# A nanobody against an I36 peptidase inhibitor

A loop tyrosine, set among phenylalanines, marks the binding site on this target, a Streptomyces protein of peptidase inhibitor family I36. All structures and binding changes here are computed predictions, unconfirmed by measurement.

Target sequence: MRKRSLALTVLSAAFAGIAATAPSASAAGSSACPDGNFCLWPTFASYPTPVETPVLVTSGDWSGNVDGFVFQNTGSRAVDVEYTSYLDHGTTPVDGTVCVTRDKASRQFFYNPTTVHKVTWRADNTC

Starting nanobody: QVQLVESGGGLAQAGGSLRLSCAASGRTSSIRAMAWFRQPPGKEREFVAAGFWSSGSTYYADSVKGRFTISRDNAKNTVYLQMNSLKPEDTAVYYCAAFVSGPLLLIGEDDYWGQGTQVTVSS

Backbone model:
Amino acid sequence: MRKRSLALTVLSAAFAGIAATAPSASAAGSSACPDGNFCLWPTFASYPTPVETPVLVTSGDWSGNVDGFVFQNTGSRAVDVEYTSYLDHGTTPVDGTVCVTRDKASRQFFYNPTTVHKVTWRADNTC
Amino acid sequence: QVQLVESGGGLAQAGGSLRLSCAASGRTSSIRAMAWFRQPPGKEREFVAAGFWSSGSTYYADSVKGRFTISRDNAKNTVYLQMNSLKPEDTAVYYCAAFVSGPLLLIGEDDYWGQGTQVTVSS
Repeated sequence: MRKRSLALTVLSAAFAGIAATAPSASAAGSSACPDGNFCLWPTFASYPTPVETPVLVTSGDWSGNVDGFVFQNTGSRAVDVEYTSYLDHGTTPVDGTVCVTRDKASRQFFYNPTTVHKVTWRADNTC
Repeated sequence: QVQLVESGGGLAQAGGSLRLSCAASGRTSSIRAMAWFRQPPGKEREFVAAGFWSSGSTYYADSVKGRFTISRDNAKNTVYLQMNSLKPEDTAVYYCAAFVSGPLLLIGEDDYWGQGTQVTVSS
């Protein structure tokens, strides 16, 4: 039931990884970051208390390109987040990596429009 | 260190207007964004509006879009919140916040907040 992958059965054979790492919305359409995840919200309106649907929710390593602004790690281990921020009114790209430790109580945010490219979970909650 | 002083709060009638000001002083050169938050009676603090200086972006809570406008002094670290078409549900203590540059993207330890100004909107 899970993830209404909506794809009928065919893709069924995807048999492979049981550890589905896809970004997923909670069945309840929640704005919260489910425990055990790194979450990313699209605008500053989700700070300090999320009110938007997250654009990324991942309990495992993830790669892609997603625009986001507010973030939180509710997992037990730190994550390295690779990103590109756009300075100077969106004209100057700057690549970076930030290490984000577990924090169930608080969210952080980027100071500039940002695209996140990769999330990598560390072995422990240490940056 | 940054100190923030809000002013302009008070009593208004529904449909009326108020303008809040927030003046930053101290090490203001490191401020990257300023924002307004509010705490309605018996509720948690919630976002109202923000301005980000590097990107030029502004953000508004859905509940205030079209009624509230954040602006800033071109030469100073002062932000304003123009509040039009006020409603009783806008009653809250309004807080100004400033977010300063940290080593990289840290925001929790480098936030500065004013003491708040009361806005009361009667029906």

Numbering runs sequentially along each chain and follows no antibody scheme. The tyrosine is target Tyr111, contacted at the outset by binder Arg32 in CDR1, Phe52 in CDR2, and Phe99 and Val100 in CDR3. Each variant is made from, and compared with, the best design so far, called the parent. Mutations are always in the binder.

## CDR3 and CDR2 on the aromatic surface

Bearing Ile107→Leu/Asp111→Ile in CDR3, the binder is predicted to bind about as strongly as before. Position 107 moves from target Gln108 to the hydrophobic Phe71, Val98 and Phe110, while binder position 111 trades a hydrogen bond to target Tyr47 for packing against it. Gains and losses may cancel, and the parent stays.

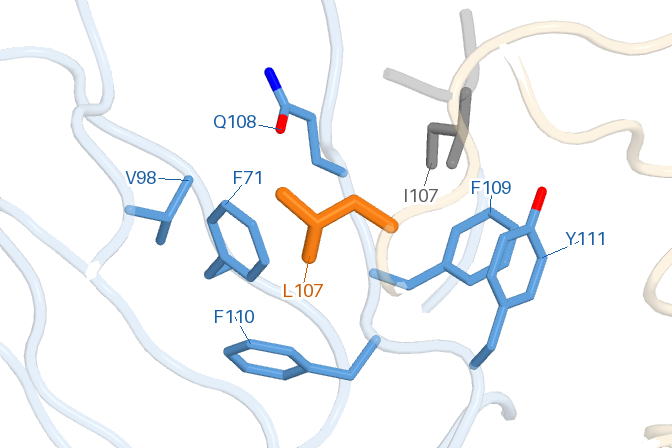
Ile107→Leu near target Phe71, Val98, Gln108 and Phe110, with the old binder laid onto the new pose, the old side chain gray, the new one orange and the target blue. Only one of the repeated predictions is pictured each time, with dashes for its possible hydrogen bonds; only those that persist from model to model count as bonds in the text.

Phe52→Leu/Ser54→Thr in CDR2 is predicted to reduce affinity sharply. In the parent, Phe52 lies against target Phe44, Phe69, Phe109 and Tyr111, and Ser54 hydrogen-bonds to target Asn112. The variant cannot be placed reliably on the target, so loss of the aromatic ring is only a plausible cause.

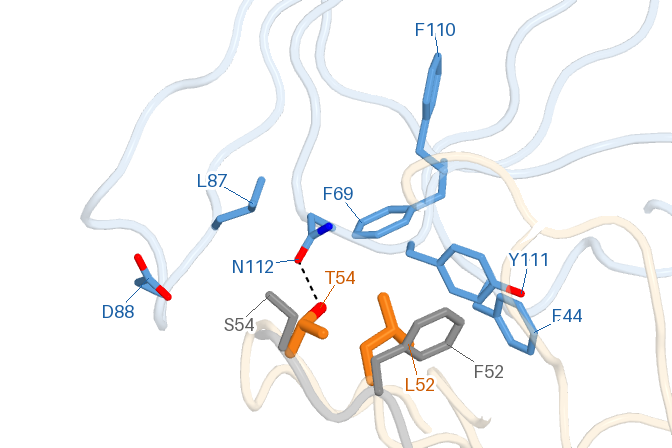
Phe52→Leu/Ser54→Thr with target Phe44, Phe69, Tyr111 and Asn112.

For Ser57→Phe/Pro103→Arg/Leu104→Ser, predicted binding moves upward, and this variant becomes the parent. Ser57 in CDR2 has no stable contact, whereas the larger phenylalanine reaches target His89, Gly90 and Pro113. The two CDR3 positions make no lasting contact before or after. The new ring is the most visible explanation, although removing a proline could also reshape CDR3.

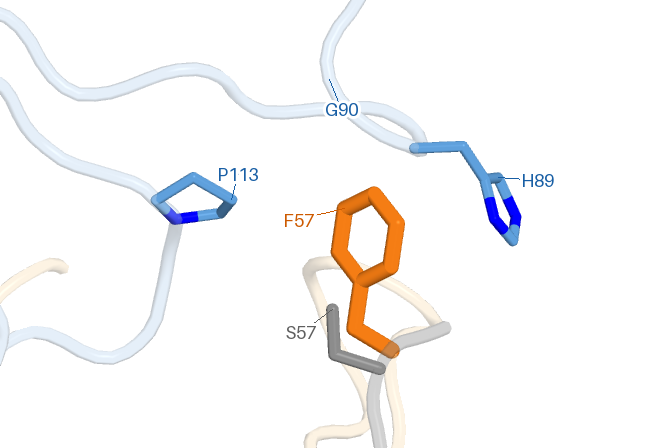
Ser57→Phe beside target His89, Gly90 and Pro113.

## Around target Tyr111 and Asn112

The modelled effect of Arg32→Asp/Ser54→Tyr/Gly108→Ile is much weaker engagement. Asp32 still rests on target Tyr111, but Tyr54 gives up the hydrogen bond to target Asn112 and lies against Leu87. In CDR3, Ile108 touches target Gln108, Phe109 and Tyr111 but lacks glycine's backbone bond with Phe109. The added packing apparently fails to repay the lost hydrogen bonds.

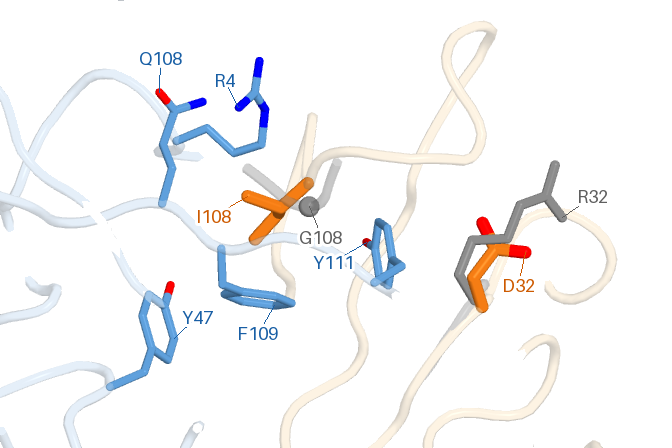
Gly108→Ile and Arg32→Asp with target Gln108, Phe109 and Tyr111, the old binder laid onto the new pose.

Computed affinity following Phe52→Tyr/Tyr59→Phe turns out far lower. The parent's CDR2 sets Phe52 against target Phe44, Phe109 and Tyr111, and Tyr59 against target Phe69. Adding a hydroxyl among those rings may be costly, as may removing one at 59, but there is no dependable model of this complex to tell.

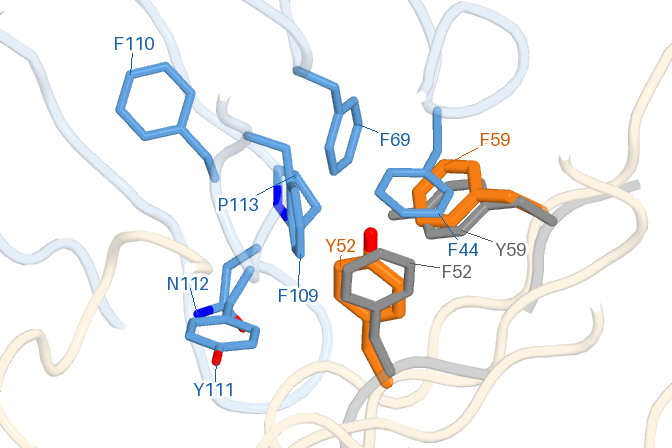
Phe52→Tyr/Tyr59→Phe among target Phe44, Phe69, Phe109 and Tyr111.

With Ser55→Asn/Gly108→Leu, the binder is expected to bind much less strongly. Like the serine, Asn55 in CDR2 hydrogen-bonds to target His89 and Asn112, and it adds a bond to Tyr111, but the backbone-to-backbone pairing with His89 is gone. Leu108 keeps the backbone bond with target Phe109 and adds packing there and on Tyr47, while binder Ile107 leaves target Gln108. These contacts do not readily explain so large a drop.

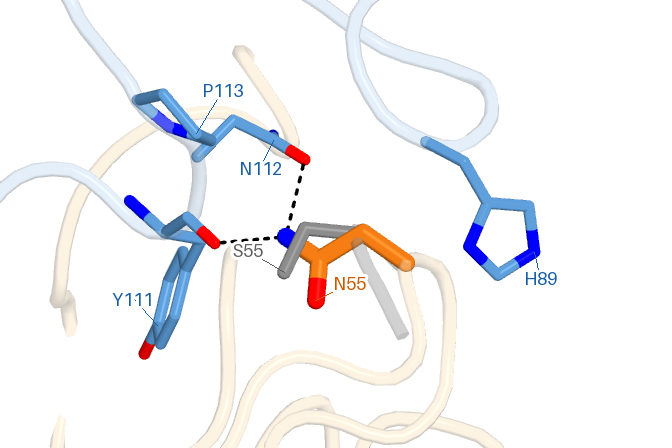
Ser55→Asn with target His89, Tyr111, Asn112 and Pro113.

## CDR3 along the hydrophobic patch

Ile107→Val, compared with the parent, is predicted to preserve affinity. In this parent, Ile107 contacts target Phe71, Val98, Gln108 and Phe110. Valine, one carbon smaller, loses only Gln108, which suggests that it suffices for the hydrophobic patch. The parent is unchanged.

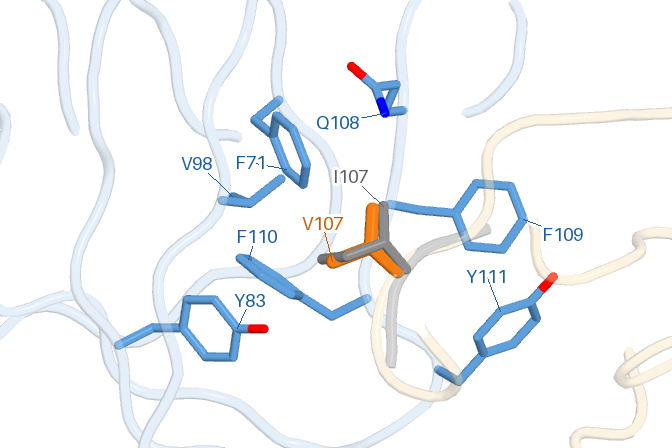
Ile107→Val against target Phe71, Val98 and Phe110.

Ser54→Leu/Leu106→Lys has the predicted effect of reducing engagement. The parent's Leu106 leans on target Tyr83 and pairs its backbone with Tyr111, whereas lysine only grazes the target. Binder Ile107 also loses target Val98 and Phe110, and Gly108 its backbone bond, so a charge here may unseat this stretch. Leu54 could share the blame, since it loses the bond to target Asn112, though it gains a backbone bond with Asp88.

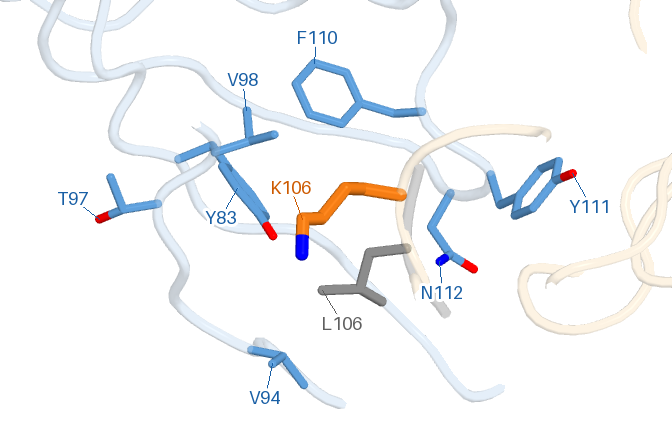
Leu106→Lys near target Tyr83, Val98, Phe110 and Tyr111.

After Ile107→Val/Gly108→Thr, computed affinity is higher, and both mutations are carried forward. Val107 sits on target Phe71, Tyr83, Val98 and Phe110. Thr108 retains the backbone bond with target Phe109, packs against Gln108, Phe109 and Tyr111, and adds hydrogen bonds to Gln108 and Tyr111. Because valine alone is neutral, threonine probably supplies the gain. It is smaller than isoleucine or leucine and offers a hydroxyl, although those two appear only alongside other mutations.

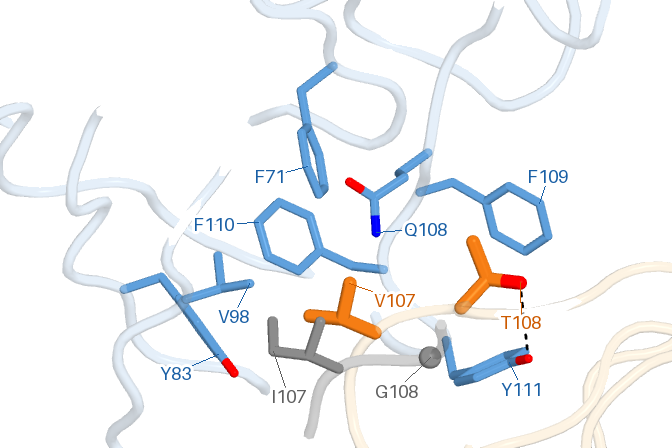
Ile107→Val/Gly108→Thr with target Phe71, Tyr83, Gln108, Phe109 and Tyr111.

## The loops facing target His89 and Tyr83

Carrying Arg32→Leu/Gly56→Ile, the binder is predicted to bind far more weakly. Leu32 maintains contact with target Tyr111, and Ile56 packs against target His89, which glycine only brushes. However, binder Ser54 and Ser55 lose their hydrogen bonds to target Asn112, and Ser55 its pairing with His89. Glycine may permit a CDR2 turn that a branched residue disfavors.

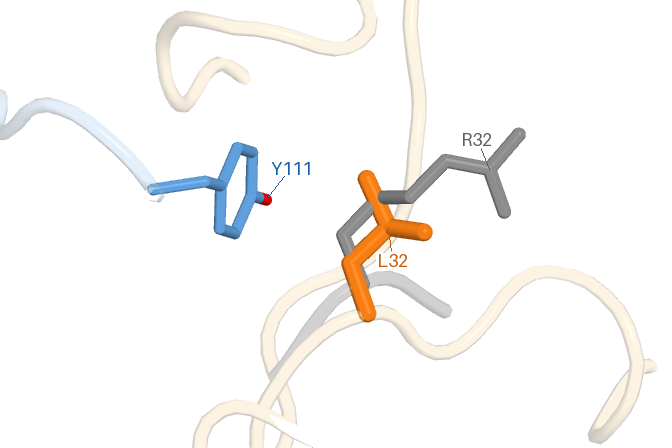
Arg32→Leu beside target Tyr111.

Ser104→Asp in CDR3 is expected to leave affinity about level with the parent's. Aspartate turns a glancing contact with target Tyr83 into a hydrogen bond, perhaps worth no more than the bonds to water it replaces. The mutation is not kept.

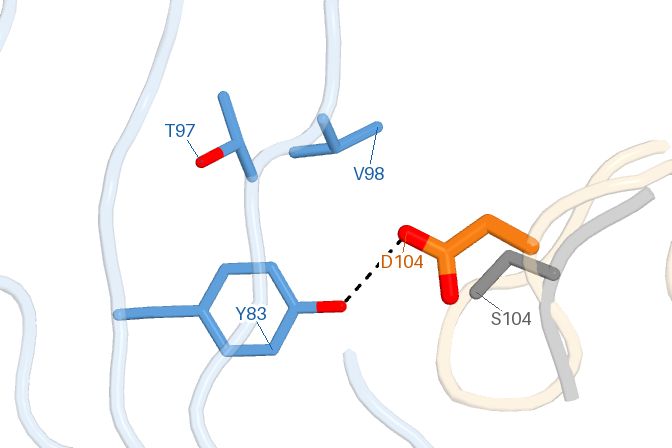
Ser104→Asp near target Tyr83, Thr97 and Val98.

## CDR1 and the start of CDR3

For Ser54→Thr/Phe99→Tyr/Val100→Phe, the direction of predicted binding is steeply downward. Thr54 holds target Asn112 but loses the backbone pairing with Asp88 that serine makes in this parent. Tyr99 still lies among target Phe44, Tyr47, Phe109 and Tyr111, but loses its backbone bond to Tyr111, while position 100 keeps its own. Extra bulk may strain the fit, though no single mutation can be blamed.

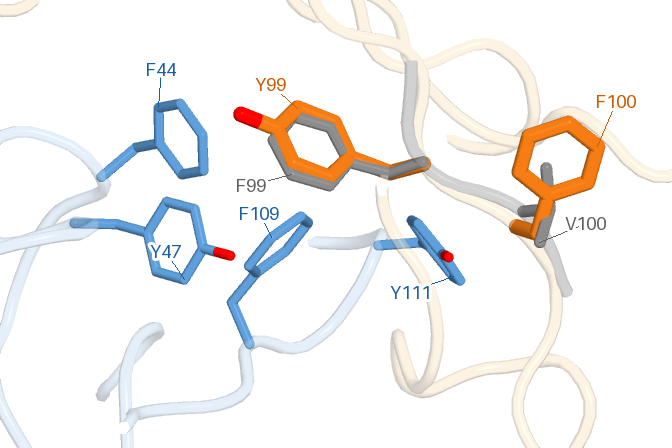
Phe99→Tyr/Val100→Phe with target Phe44, Tyr47, Phe109 and Tyr111.

The computed effect of Ala35→Arg/Glu109→Lys is greatly reduced engagement. In the parent, Ala35 in CDR1 just reaches target Phe44, and Glu109 in CDR3 skims target Tyr111. The variant yields no trustworthy pose, so crowding by arginine and harm from the charge reversal both remain guesses.

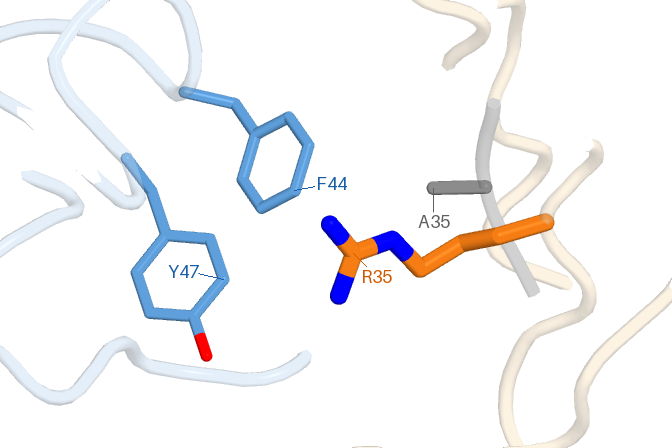
Ala35→Arg near target Phe44 and Tyr47.

Predicted affinity following Gly102→Pro comes out higher, making this variant the parent. Neither residue at this CDR3 position holds a target contact. Nearby, binder Ser101 gains packing and a hydrogen bond with target Tyr111 as Val100 loses its bond there, and the backbone of binder Leu105 now bonds to target Asn112. Proline restricts the backbone and may settle the loop into a better-fitting shape.

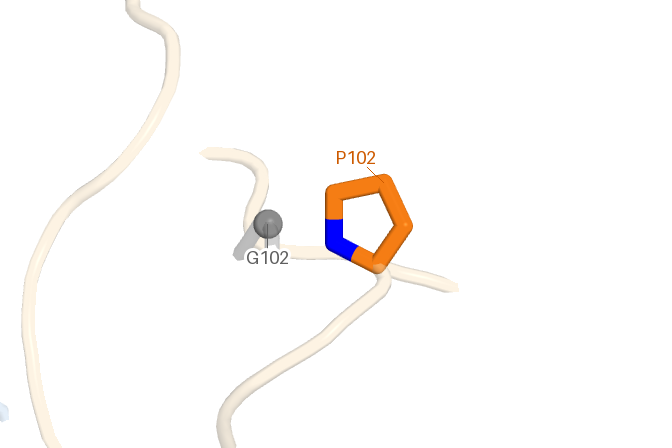
Gly102→Pro, with no target residue close enough to be drawn.

Bearing Ala33→Val in CDR1, the binder is modelled as binding much less strongly. Both side chains touch target Tyr111, but with valine, binder Phe99 no longer packs against that ring. Binder Ser54 and Ser55 also lose backbone bonds to target Asp88 and Asn112, respectively. The extra methyl groups seem to disturb both neighboring loops, and alanine stays.

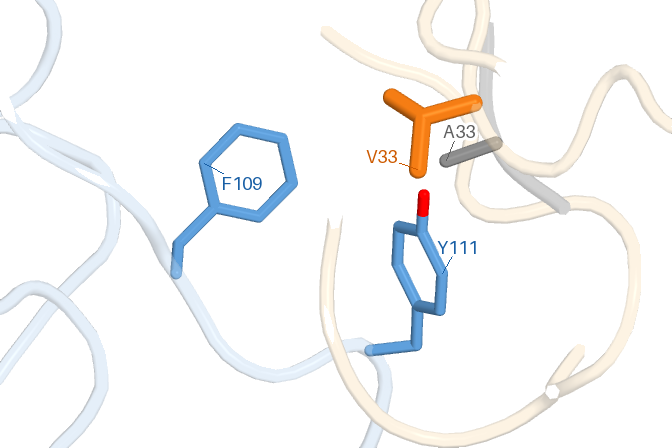
Ala33→Val beside target Phe109 and Tyr111.

## The whole interface

The best design carries Ser57→Phe/Gly102→Pro/Pro103→Arg/Leu104→Ser/Ile107→Val/Gly108→Thr. It is predicted to bind far better than the starting nanobody, and its interface is modelled with confidence.

Final sequence: QVQLVESGGGLAQAGGSLRLSCAASGRTSSIRAMAWFRQPPGKEREFVAAGFWSSGFTYYADSVKGRFTISRDNAKNTVYLQMNSLKPEDTAVYYCAAFVSPRSLLVTEDDYWGQGTQVTVSS

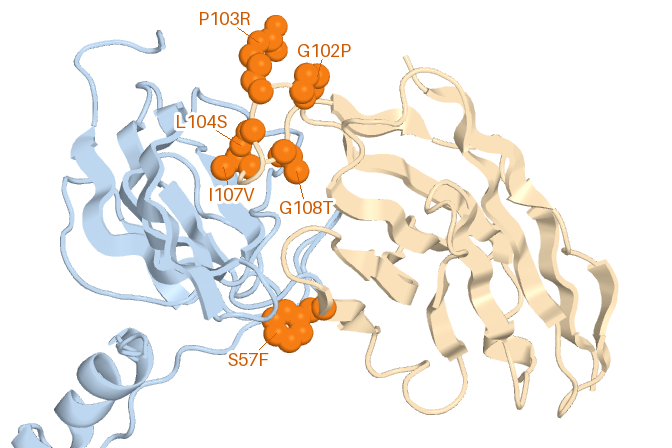
The final complex, with the target pale blue, the binder pale orange and the side chains that differ from the start as orange spheres.

The predictions favor a binder that meets the target's rings with its own. Binder Phe52 and Phe99 pack against target Phe109 and Tyr111, and Phe57 covers target His89 and Pro113. Framework Phe37 and Phe47, never varied, lie against target Phe44. In CDR3, the preferred arrangement has hydrophobic Leu106 and Val107 on the patch around target Tyr83, a compact threonine at 108 paired with the backbone of target Phe109, and proline at 102, probably for loop shape.

The predictions also favor small residues elsewhere in the binder: Ala33 beside target Tyr111, and Ser54, Ser55 and Gly56 where CDR2 hydrogen-bonds to target Asp88, His89 and Asn112. They argue against enlarging these, altering the rings at 52 and 99, or placing long, charged side chains at 35 or 106. Only the warning at position 33 rests on a single mutation. Across the site, added packing tends to be favored when the existing hydrogen bonds survive it.